# Designing a minibinder for the copper chaperone PCu(A)C

The target was the copper chaperone PCu(A)C from Dasania, possibly just one domain of it: MRIIVTCLLLMMAGWVQAELKIEQAYVRGLPPGQPNTAAFMSLNNTGSQPLTLTAISSPAAQSVELHTSRQHGDMVHMEKLDSLQIAAAETVVLQPGGHHLMLLGLHQPLAEGDSVILQFSFSDGSQTSAKLAVRSVLNEPAAQQHQHHH

The starting minibinder: QSFLMSTAELRRRLRRRLEEGGGAVNINKLADEIAEAQGDTSPEAKAEIARRLWILLEQIFAE

Structure prediction before any mutation:
């Protein structure tokens, strides 16, 4: 019994991997002359271990930062996050009016039809890359919170 | 709905409110005030102003 359980654990350890699915992802396309833009996505940790996002980079920009809006009553302020923990089996949504990535110092203007590569780094030393479509701000879906506010 | 107030003017008003609020702002209240100043207080006009203010807030914080 114990020998069989030990062999199963060793076999499962041989393929345990942290996995993040990046879904519904896009970069906001803005008029030329805007040096910074936002990216939005769902971050789905399909693995059995928490992931801590500690850095993002892109060849399209000088830097990428994780920002959030904080709401206390009717007041909103923006804040930079140094990291984001994504629990096992958790999905964290980056959306307008919430958490989002900010691409700072774009090397070239981004228009609909372009693509942007993002590279995600985690505290365990793992990395994930994603290719995001650019979506014009005119084609961006309205934030759900905006539809319910007066 | 055509916007009477330019993006530059919306940005200036948003900056002022952020400075007054120590980095915090009431987006919906500001959108209501701008809608009144423009003479169109329809829900559609307010929603569009709020959408533009959210984008500008992201940009101002990223400066």
């Amino acid at each position: 019994m114990r020998i069989i359980v030990t062999c199963l654990l060793l076999m499962m350890a041989g393929w345990v991997q942290a996995e993040l699915k990046i879904e519904q992802a896009y970069v906001r396309g803005l008029p030329p002359g805007q040096p910074n833009t936002a990216a939005f996505m769902s971050l789905n940790n399909t693995g059995s271990q928490p992931l801590t996002l500690t850095a993002i980079s892109s060849p399209a920009a000088q830097s990428v930062e994780l920002h959030t809006s904080r709401q206390h009553g009717d007041m909103v302020h923006m804040e930079k996050l140094d990291s984001l923990q994504i629990a096992a089996a958790e999905t964290v949504v980056l959306q307008p009016g919430g958490h989002h990535l900010m691409l700072l110092g774009l090397h070239q203007p981004l228009a609909e039809g372009d693509s942007v590569i993002l590279q995600f780094s985690f505290s365990d030393g793992s990395q994930t890359s994603a290719k995001l479509a650019v979506r014009s701000v005119l084609n961006e879906p309205a934030a759900q919170q905006h539809q319910h506010h007066h | 709905q055509s916007f009477l107030m330019s993006t530059a003017e919306l940005r200036r008003r948003l900056r002022r409110r952020l400075e007054e609020g120590g980095g915090a702002v009431n987006i919906n209240k500001l959108a209501d005030e701008i809608a009144e100043a423009q003479g169109d207080t329809s829900p559609e006009a307010k929603a569009e102003i709020a959408r533009r203010l959210w984008i500008l807030l992201e940009q101002i914080f990223a400066e």

Nothing was measured in a lab: every structure and every verdict here came from a computational prediction.

Mutant 1. The binder replacements were A24F, W54F and F61A. Ala24 had touched target Met75, helical Trp54 had rested against target Ser69, Val76, Met78 and Gly97, and loop residue Phe61 against target His67, Met78, Glu79 and Lys80. The mutant underperformed badly in silico, so the starting design remained the template. Phe24 added target His77, but Phe54 lost Ser69 and Ala61 kept only Met78. Shrinking both aromatic side chains may have removed too much contact surface.

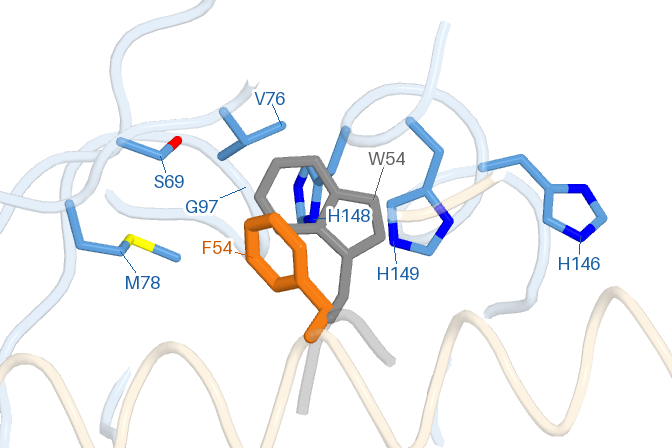
W54F near target Ser69, Val76, Met78 and Gly97, with the old side chain gray, the new one orange and target residues blue. In every panel, a dashed line is a polar contact in that particular model; only those that persist from model to model count as bonds in the text.

Mutant 2. A50I, E58N and F61W came next. Ala50 had grazed target His146, Glu58 had formed a salt bridge with target Arg28, and Phe61 had lain against target His67 and Met78 through Lys80. The predicted loss was large, and no reliable binding pose emerged. Losing the charge pair or accommodating a bulkier ring could each have contributed.

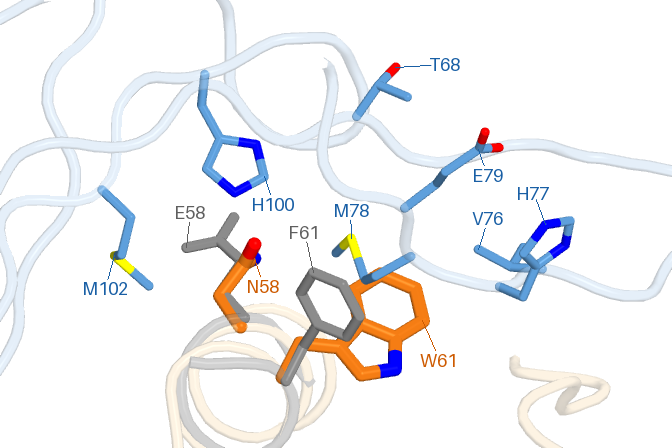
F61W and E58N laid onto the template's pose, near target Met78, Glu79 and His100.

Mutant 3. A24F, in the binder's strand beside target Met75, was paired with F61Y, in the loop facing target His67 and Lys80. The modelled interface deteriorated. Phe24 again reached target His77, and the hydroxyl-bearing Tyr61 hydrogen-bonded to the backbone of Lys80. These added contacts did not explain the decline.

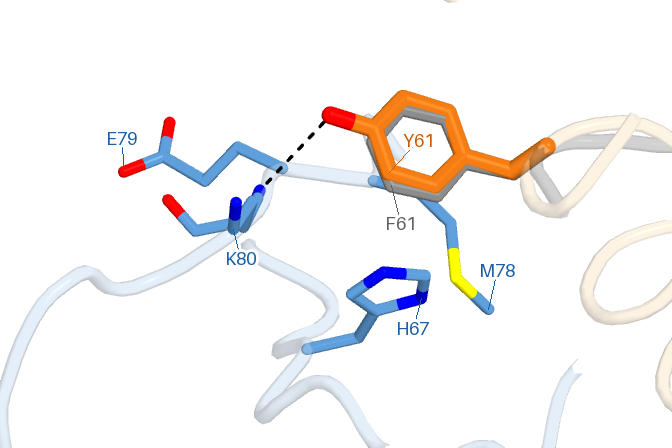
F61Y beside target His67, Met78, Glu79 and Lys80.

Mutant 4. D32F changed a helical residue with no consistent target contact, while E58R reversed the charge facing target Arg28. The predicted effect was strongly negative, with no dependable pose. Repulsion between the arginines was a plausible cause, though Phe32 may also have disturbed the binder.

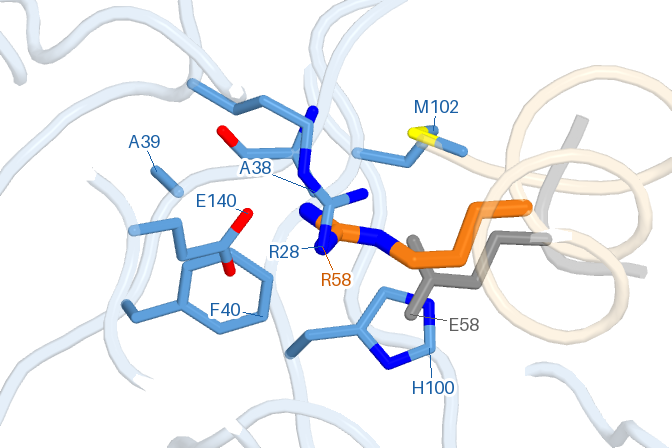
E58R laid onto the template's pose, near target Arg28, Phe40 and His100.

Mutant 5. This one combined G23P, N28K and E58Q. Gly23 had brushed target Val76 and His77, binder Asn28 had no regular partner, and Glu58 had paired with target Arg28. The result was a steep predicted loss, and the binder could not be placed with confidence. Proline restricts the backbone and lacks an amide hydrogen, which might have hindered the adjoining strand, but its effect was not isolated.

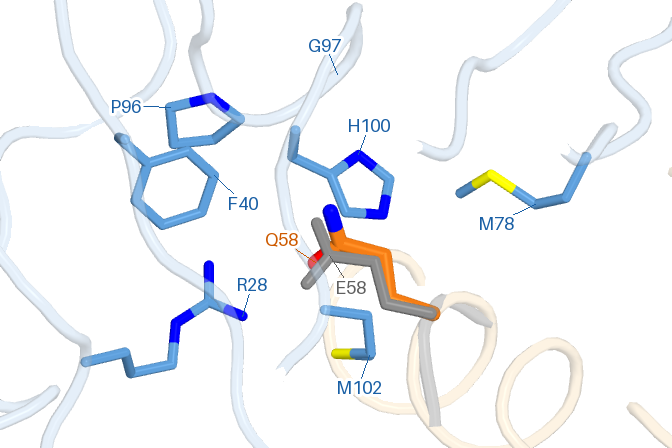
E58Q laid onto the template's pose, near target Arg28, Phe40 and His100.

Mutant 6. The replacements were A50G, Q59K and F61V. Ala50 had skimmed target His146, Gln59 had skimmed target Leu30, Gln34 and Met102, and Phe61 had leaned on target His67 and Met78 through Lys80. The mutant fell far behind in silico and had no trustworthy pose. Glycine may have loosened the helix, or valine may have filled the ring's place poorly.

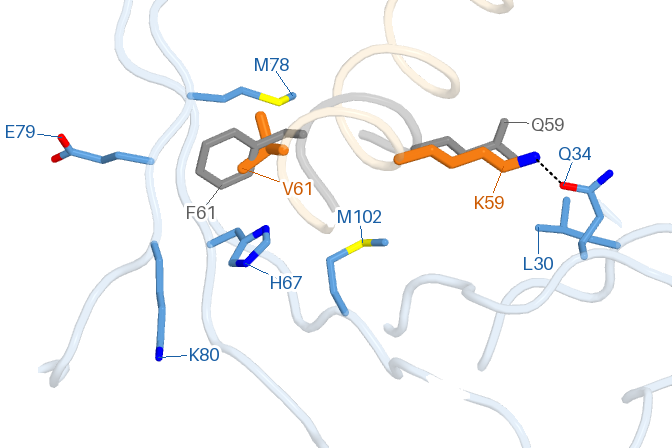
F61V and Q59K near target Leu30, Gln34, His67 and Met78.

Mutant 7. A24S, N28K and F61P altered the alanine against target Met75, an asparagine without steady contacts, and the ring against target His67 and Met78 through Lys80. The mutant outperformed the starting design in silico and became the template, carrying all three replacements forward. The pose shifted: Ser24 hydrogen-bonded to target His77, Lys28 met target Asp74, and Pro61 settled on target Met102 and Leu104. Binder Gly23 also gained backbone hydrogen bonds to target His77 and Met78. Longer strand pairing and a new hydrophobic seat for the loop probably helped, although no single replacement could be credited.

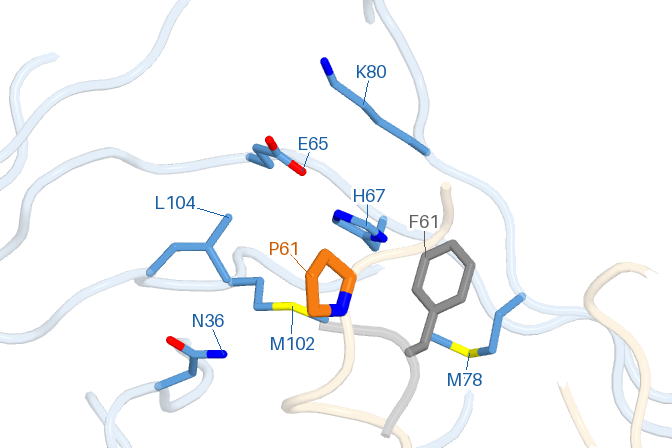
F61P among target His67, Met78, Met102 and Leu104.

Mutant 8. G23N and W54F changed the glycine bonded to target His77 and Met78 and the tryptophan now touching target Ser69, Val76 and Gly97. The modelled interface improved, and this mutant took over as the template. Asn23 kept the backbone bonds and added packing on Met78, Phe54 sat against target Gln71, Val76 and His146, and binder Glu58 gained target Phe40. W54F had also been part of the loss in mutant 1, so the smaller ring may have suited the shifted pose, or Asn23 may have supplied the gain.

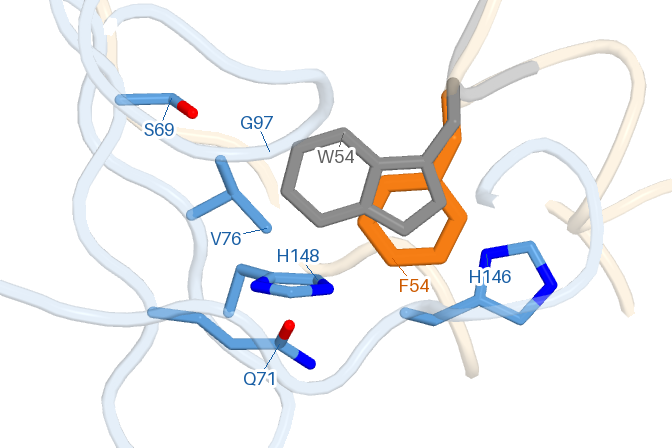
W54F near target Ser69, Gln71, Val76 and His146.

Mutant 9. The replacements were F3H, R11M and E58D. Phe3 had no lasting target contact, Arg11 in the first helix had hydrogen-bonded to target Gln34, and Glu58 had engaged target Arg28, Phe40, Gly97 and His100. A predicted loss followed. Asp58 preserved the salt bridge, whereas Met11 only grazed Gln34. Methionine cannot donate arginine's hydrogen bond, making it a reasonable suspect.

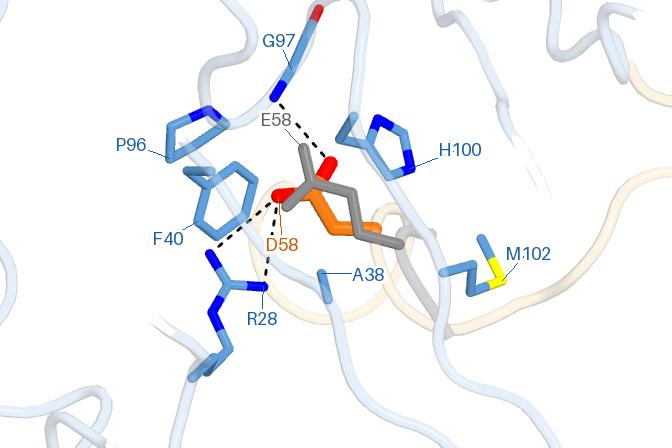
E58D near target Arg28, Phe40, Gly97 and His100.

Mutant 10. E58D, opposite target Arg28, returned alongside S6P, at a loop position without a steady partner. The predicted effect was neutral, and the template was kept. Asp58 still paired with Arg28 and bonded to the backbone of target Gly97. The shorter acid appeared adequate, which pointed toward R11M or F3H as the problem in mutant 9.

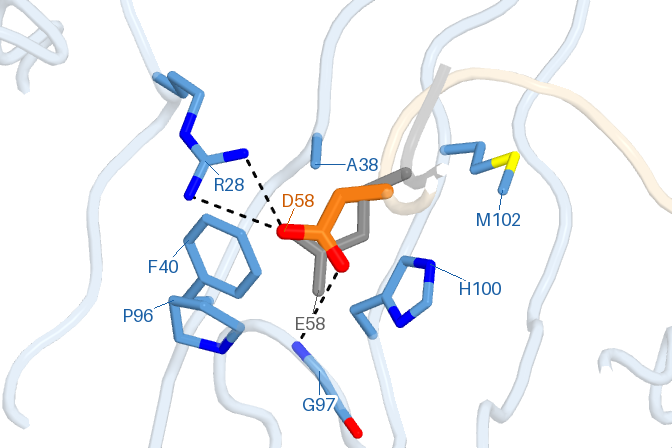
E58D beside target Arg28, Phe40 and Gly97.

Mutant 11. R15K, F54M and E58D were tried together. Arg15 had no regular target contact, Phe54 had touched target Gln71, Val76 and His146, and Glu58 had held target Arg28. In silico, the mutant roughly matched the template without displacing it. Met54 retained only Val76, and Asp58 maintained the salt bridge. Hydrophobic contact with Val76 seemed to matter more than the ring itself.

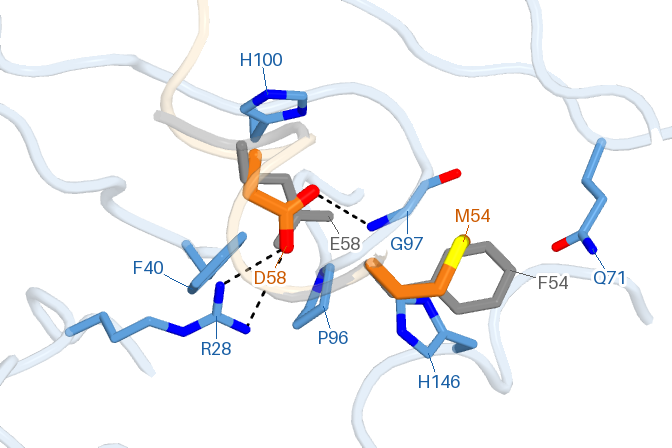
E58D and F54M near target Arg28, Phe40, Gln71 and His146.

Mutant 12. Here the replacements were V25W, Q59D and A62I. Val25 had paired backbones with target Val76, Gln59 had packed on target Leu30 and hydrogen-bonded to target Gln34 and Asn36, and Ala62 had touched target Met78 and Glu79. The modelled interface deteriorated sharply, leaving no credible pose. Extra bulk could have disrupted the strand or loop, and aspartate may have been too short to stand in for glutamine.

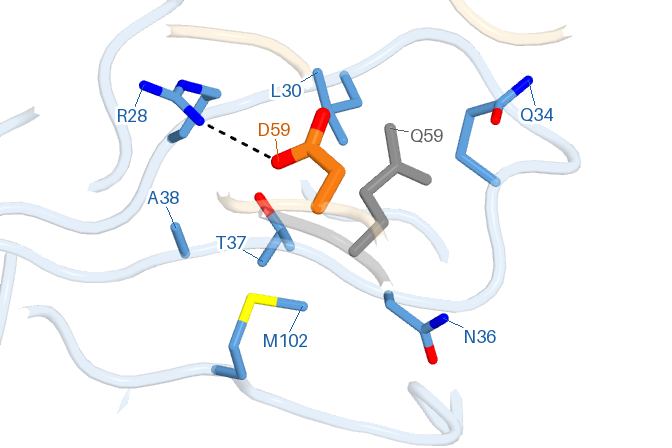
Q59D near target Leu30, Gln34 and Asn36.

Mutant 13. N23G removed the side chain resting on target Met78, and L57F enlarged a helical residue against target Val76 and Met78. The predicted loss was large. Gly23 held its backbone bonds but lost the packing, while Phe57 additionally reached target Ser69 and His77. Glycine had been workable in mutant 7, so crowding by the ring may have compounded the lost packing.

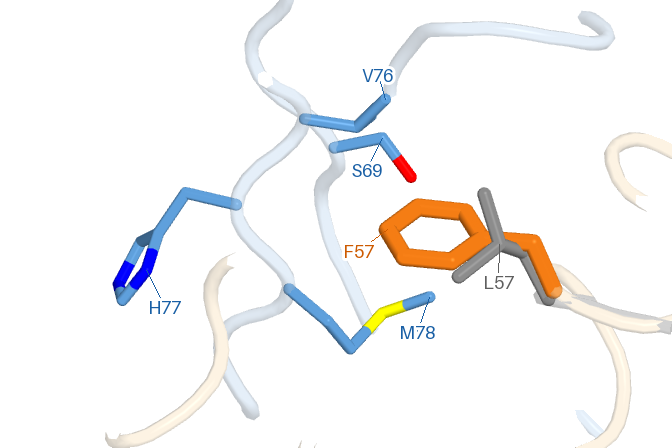
L57F near target Ser69, Val76, His77 and Met78.

Mutant 14. F54K and I55N put polar residues at neighboring helix positions. Phe54 had contacted target Gln71, Val76 and His146, and Ile55 had contacted target Arg28 and Val137. The mutant underperformed in silico. Lys54 merely brushed Gln71, and Asn55 hardly reached Arg28. Giving up the hydrophobic contacts with both target valines was the likely cost.

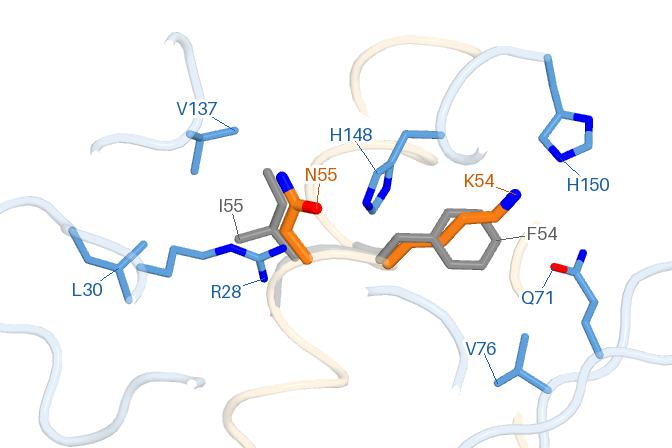
F54K and I55N near target Arg28, Gln71, Val76 and Val137.

Mutant 15. E58Q neutralized the partner of target Arg28, and A62V enlarged the residue against target Met78 and Glu79. The modelled interface was essentially unchanged, and the template stayed. Gln58 hydrogen-bonded to Arg28, and Val62 kept the alanine's contacts. In this pose, a neutral hydrogen bond could apparently substitute for the salt bridge, suggesting that E58Q need not have caused the loss in mutant 5.

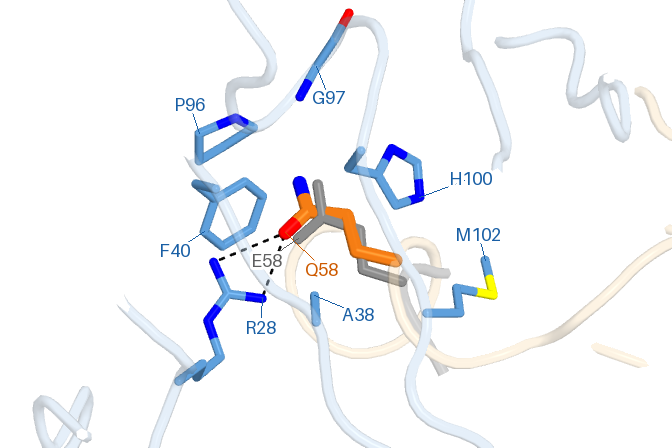
E58Q near target Arg28, Pro96 and His100.

Mutant 16. This mutant carried I27V and R51W. Ile27 had bonded to the backbone of target Asp74 and packed on target Val76, while Arg51 had no consistent partner. There was no clear predicted gain or loss, so neither was adopted. Val27 lost the backbone bond, and Trp51 picked up target Ala142, Ala143, His146 and His148. Contacts with this probably flexible tail may have been worth little, or the changes may have cancelled out.

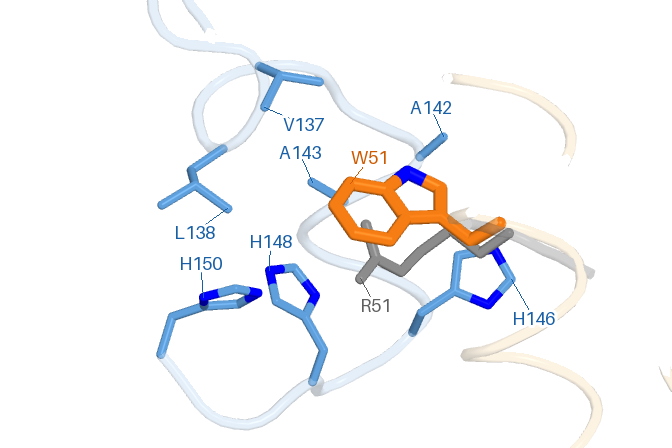
R51W beside target Ala142, Ala143, His146 and His148.

Mutant 17. The replacements were F54H, I60L and A62R. Phe54 had rested on target Gln71, Val76 and His146, Ile60 had grazed target Met78 and Met102, and Ala62 had met target Met78 and Glu79. The predicted effect was negative. All three new side chains made only glancing contacts, and binder Pro61 lost Met102. The more polar His54 and long, charged Arg62 probably fitted these surfaces less snugly.

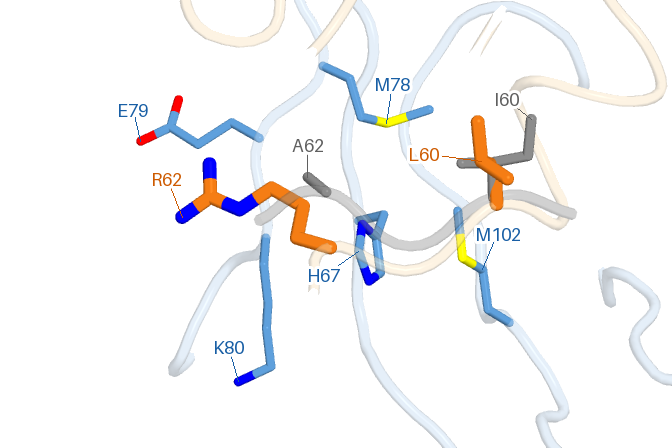
A62R and I60L near target Met78, Glu79, Lys80 and Met102.

Mutant 18. L56F, L57F and A62E came together. Leu56 had brushed target Gln34, Leu57 had sat on target Val76 and Met78, and Ala62 had adjoined target Met78 and Glu79. The mutant underperformed heavily in silico, with no convincing pose. L57F had now featured in two large losses, consistent with crowding, though Glu62 might also have been repelled by Glu79.

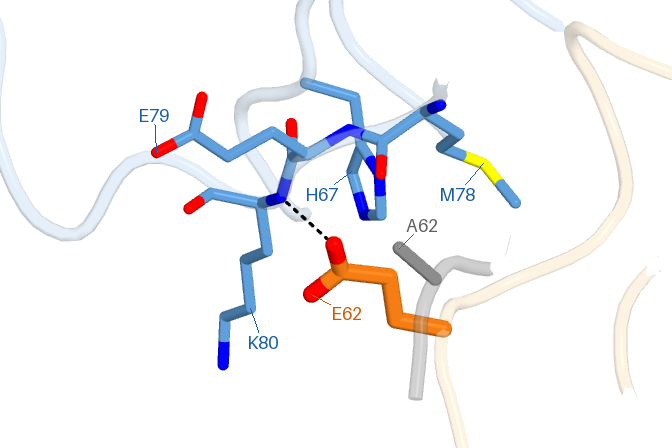
A62E near target Met78, Glu79 and Lys80.

Mutant 19. N23Y, N26H and I60V changed the asparagine engaging target His77 and Met78, the asparagine on target Asp74 and Met75, and the isoleucine skimming target Met78 and Met102. The predicted effect was strongly negative. His26 and Val60 kept similar contacts, while Tyr23 retained the backbone bonds but no longer packed on Met78. That echoed mutant 13, although so small a contact change did not readily explain the size of the drop.

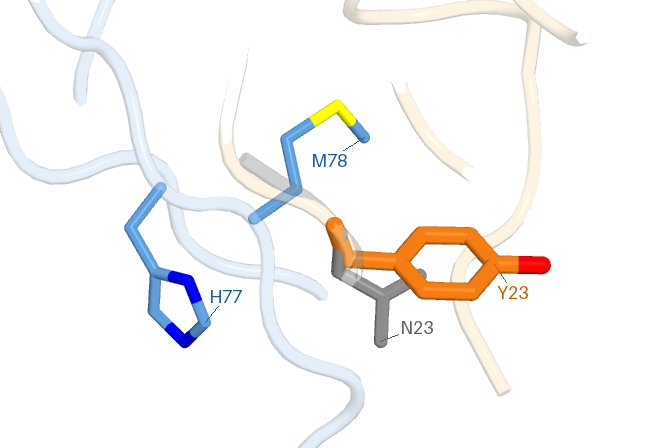
N23Y beside target His77 and Met78.

The best design overall was mutant 8, carrying G23N, A24S, N28K, W54F and F61P. Its interface was confidently predicted, and it far outperformed the start in silico.

Its sequence: QSFLMSTAELRRRLRRRLEEGGNSVNIKKLADEIAEAQGDTSPEAKAEIARRLFILLEQIPAE

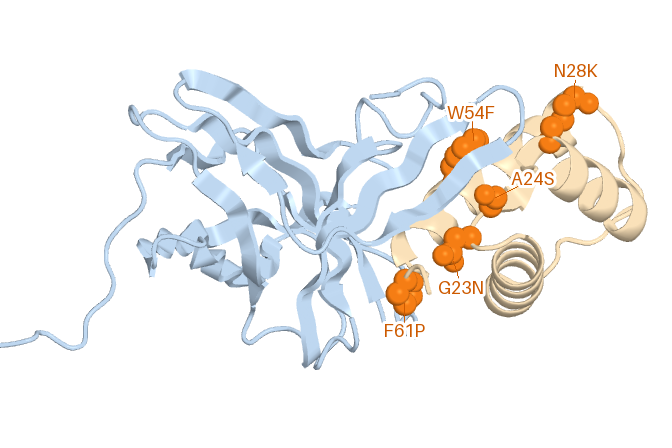
The final complex, with the target pale blue, the binder pale orange and side chains that differ from the start as orange spheres.

For this target, the predictions favored a binder segment paired along target Asp74 through Met78. Backbone hydrogen bonds from binder positions 23, 25 and 27 held it there, supported by compact polar side chains: Asn23 on target Met78 and Ser24 bonding to target His77. Binder Lys28 lay against target Asp74.

On the binder's third helix, the predictions favored hydrophobic residues of moderate size: phenylalanine or methionine at 54 and leucine at 57 over target Val76, and isoleucine at 55 against target Val137. Position 58 suited a side chain able to accept a hydrogen bond from target Arg28, with glutamate, aspartate and glutamine all workable in the shifted pose. Binder Gln59 and Arg11 supplied hydrogen bonds to target Gln34. Beyond the helix, the preferred arrangement was Pro61 on target Met102 and Leu104, followed by a small alanine or valine.

The predictions argued against aromatic bulk at binder positions 23, 24, 25 and 57, polar residues at 54 and 55, a positive charge at 58, and charged side chains at 59 or 62. Each was tested only alongside other replacements, so these cautions remain inferences.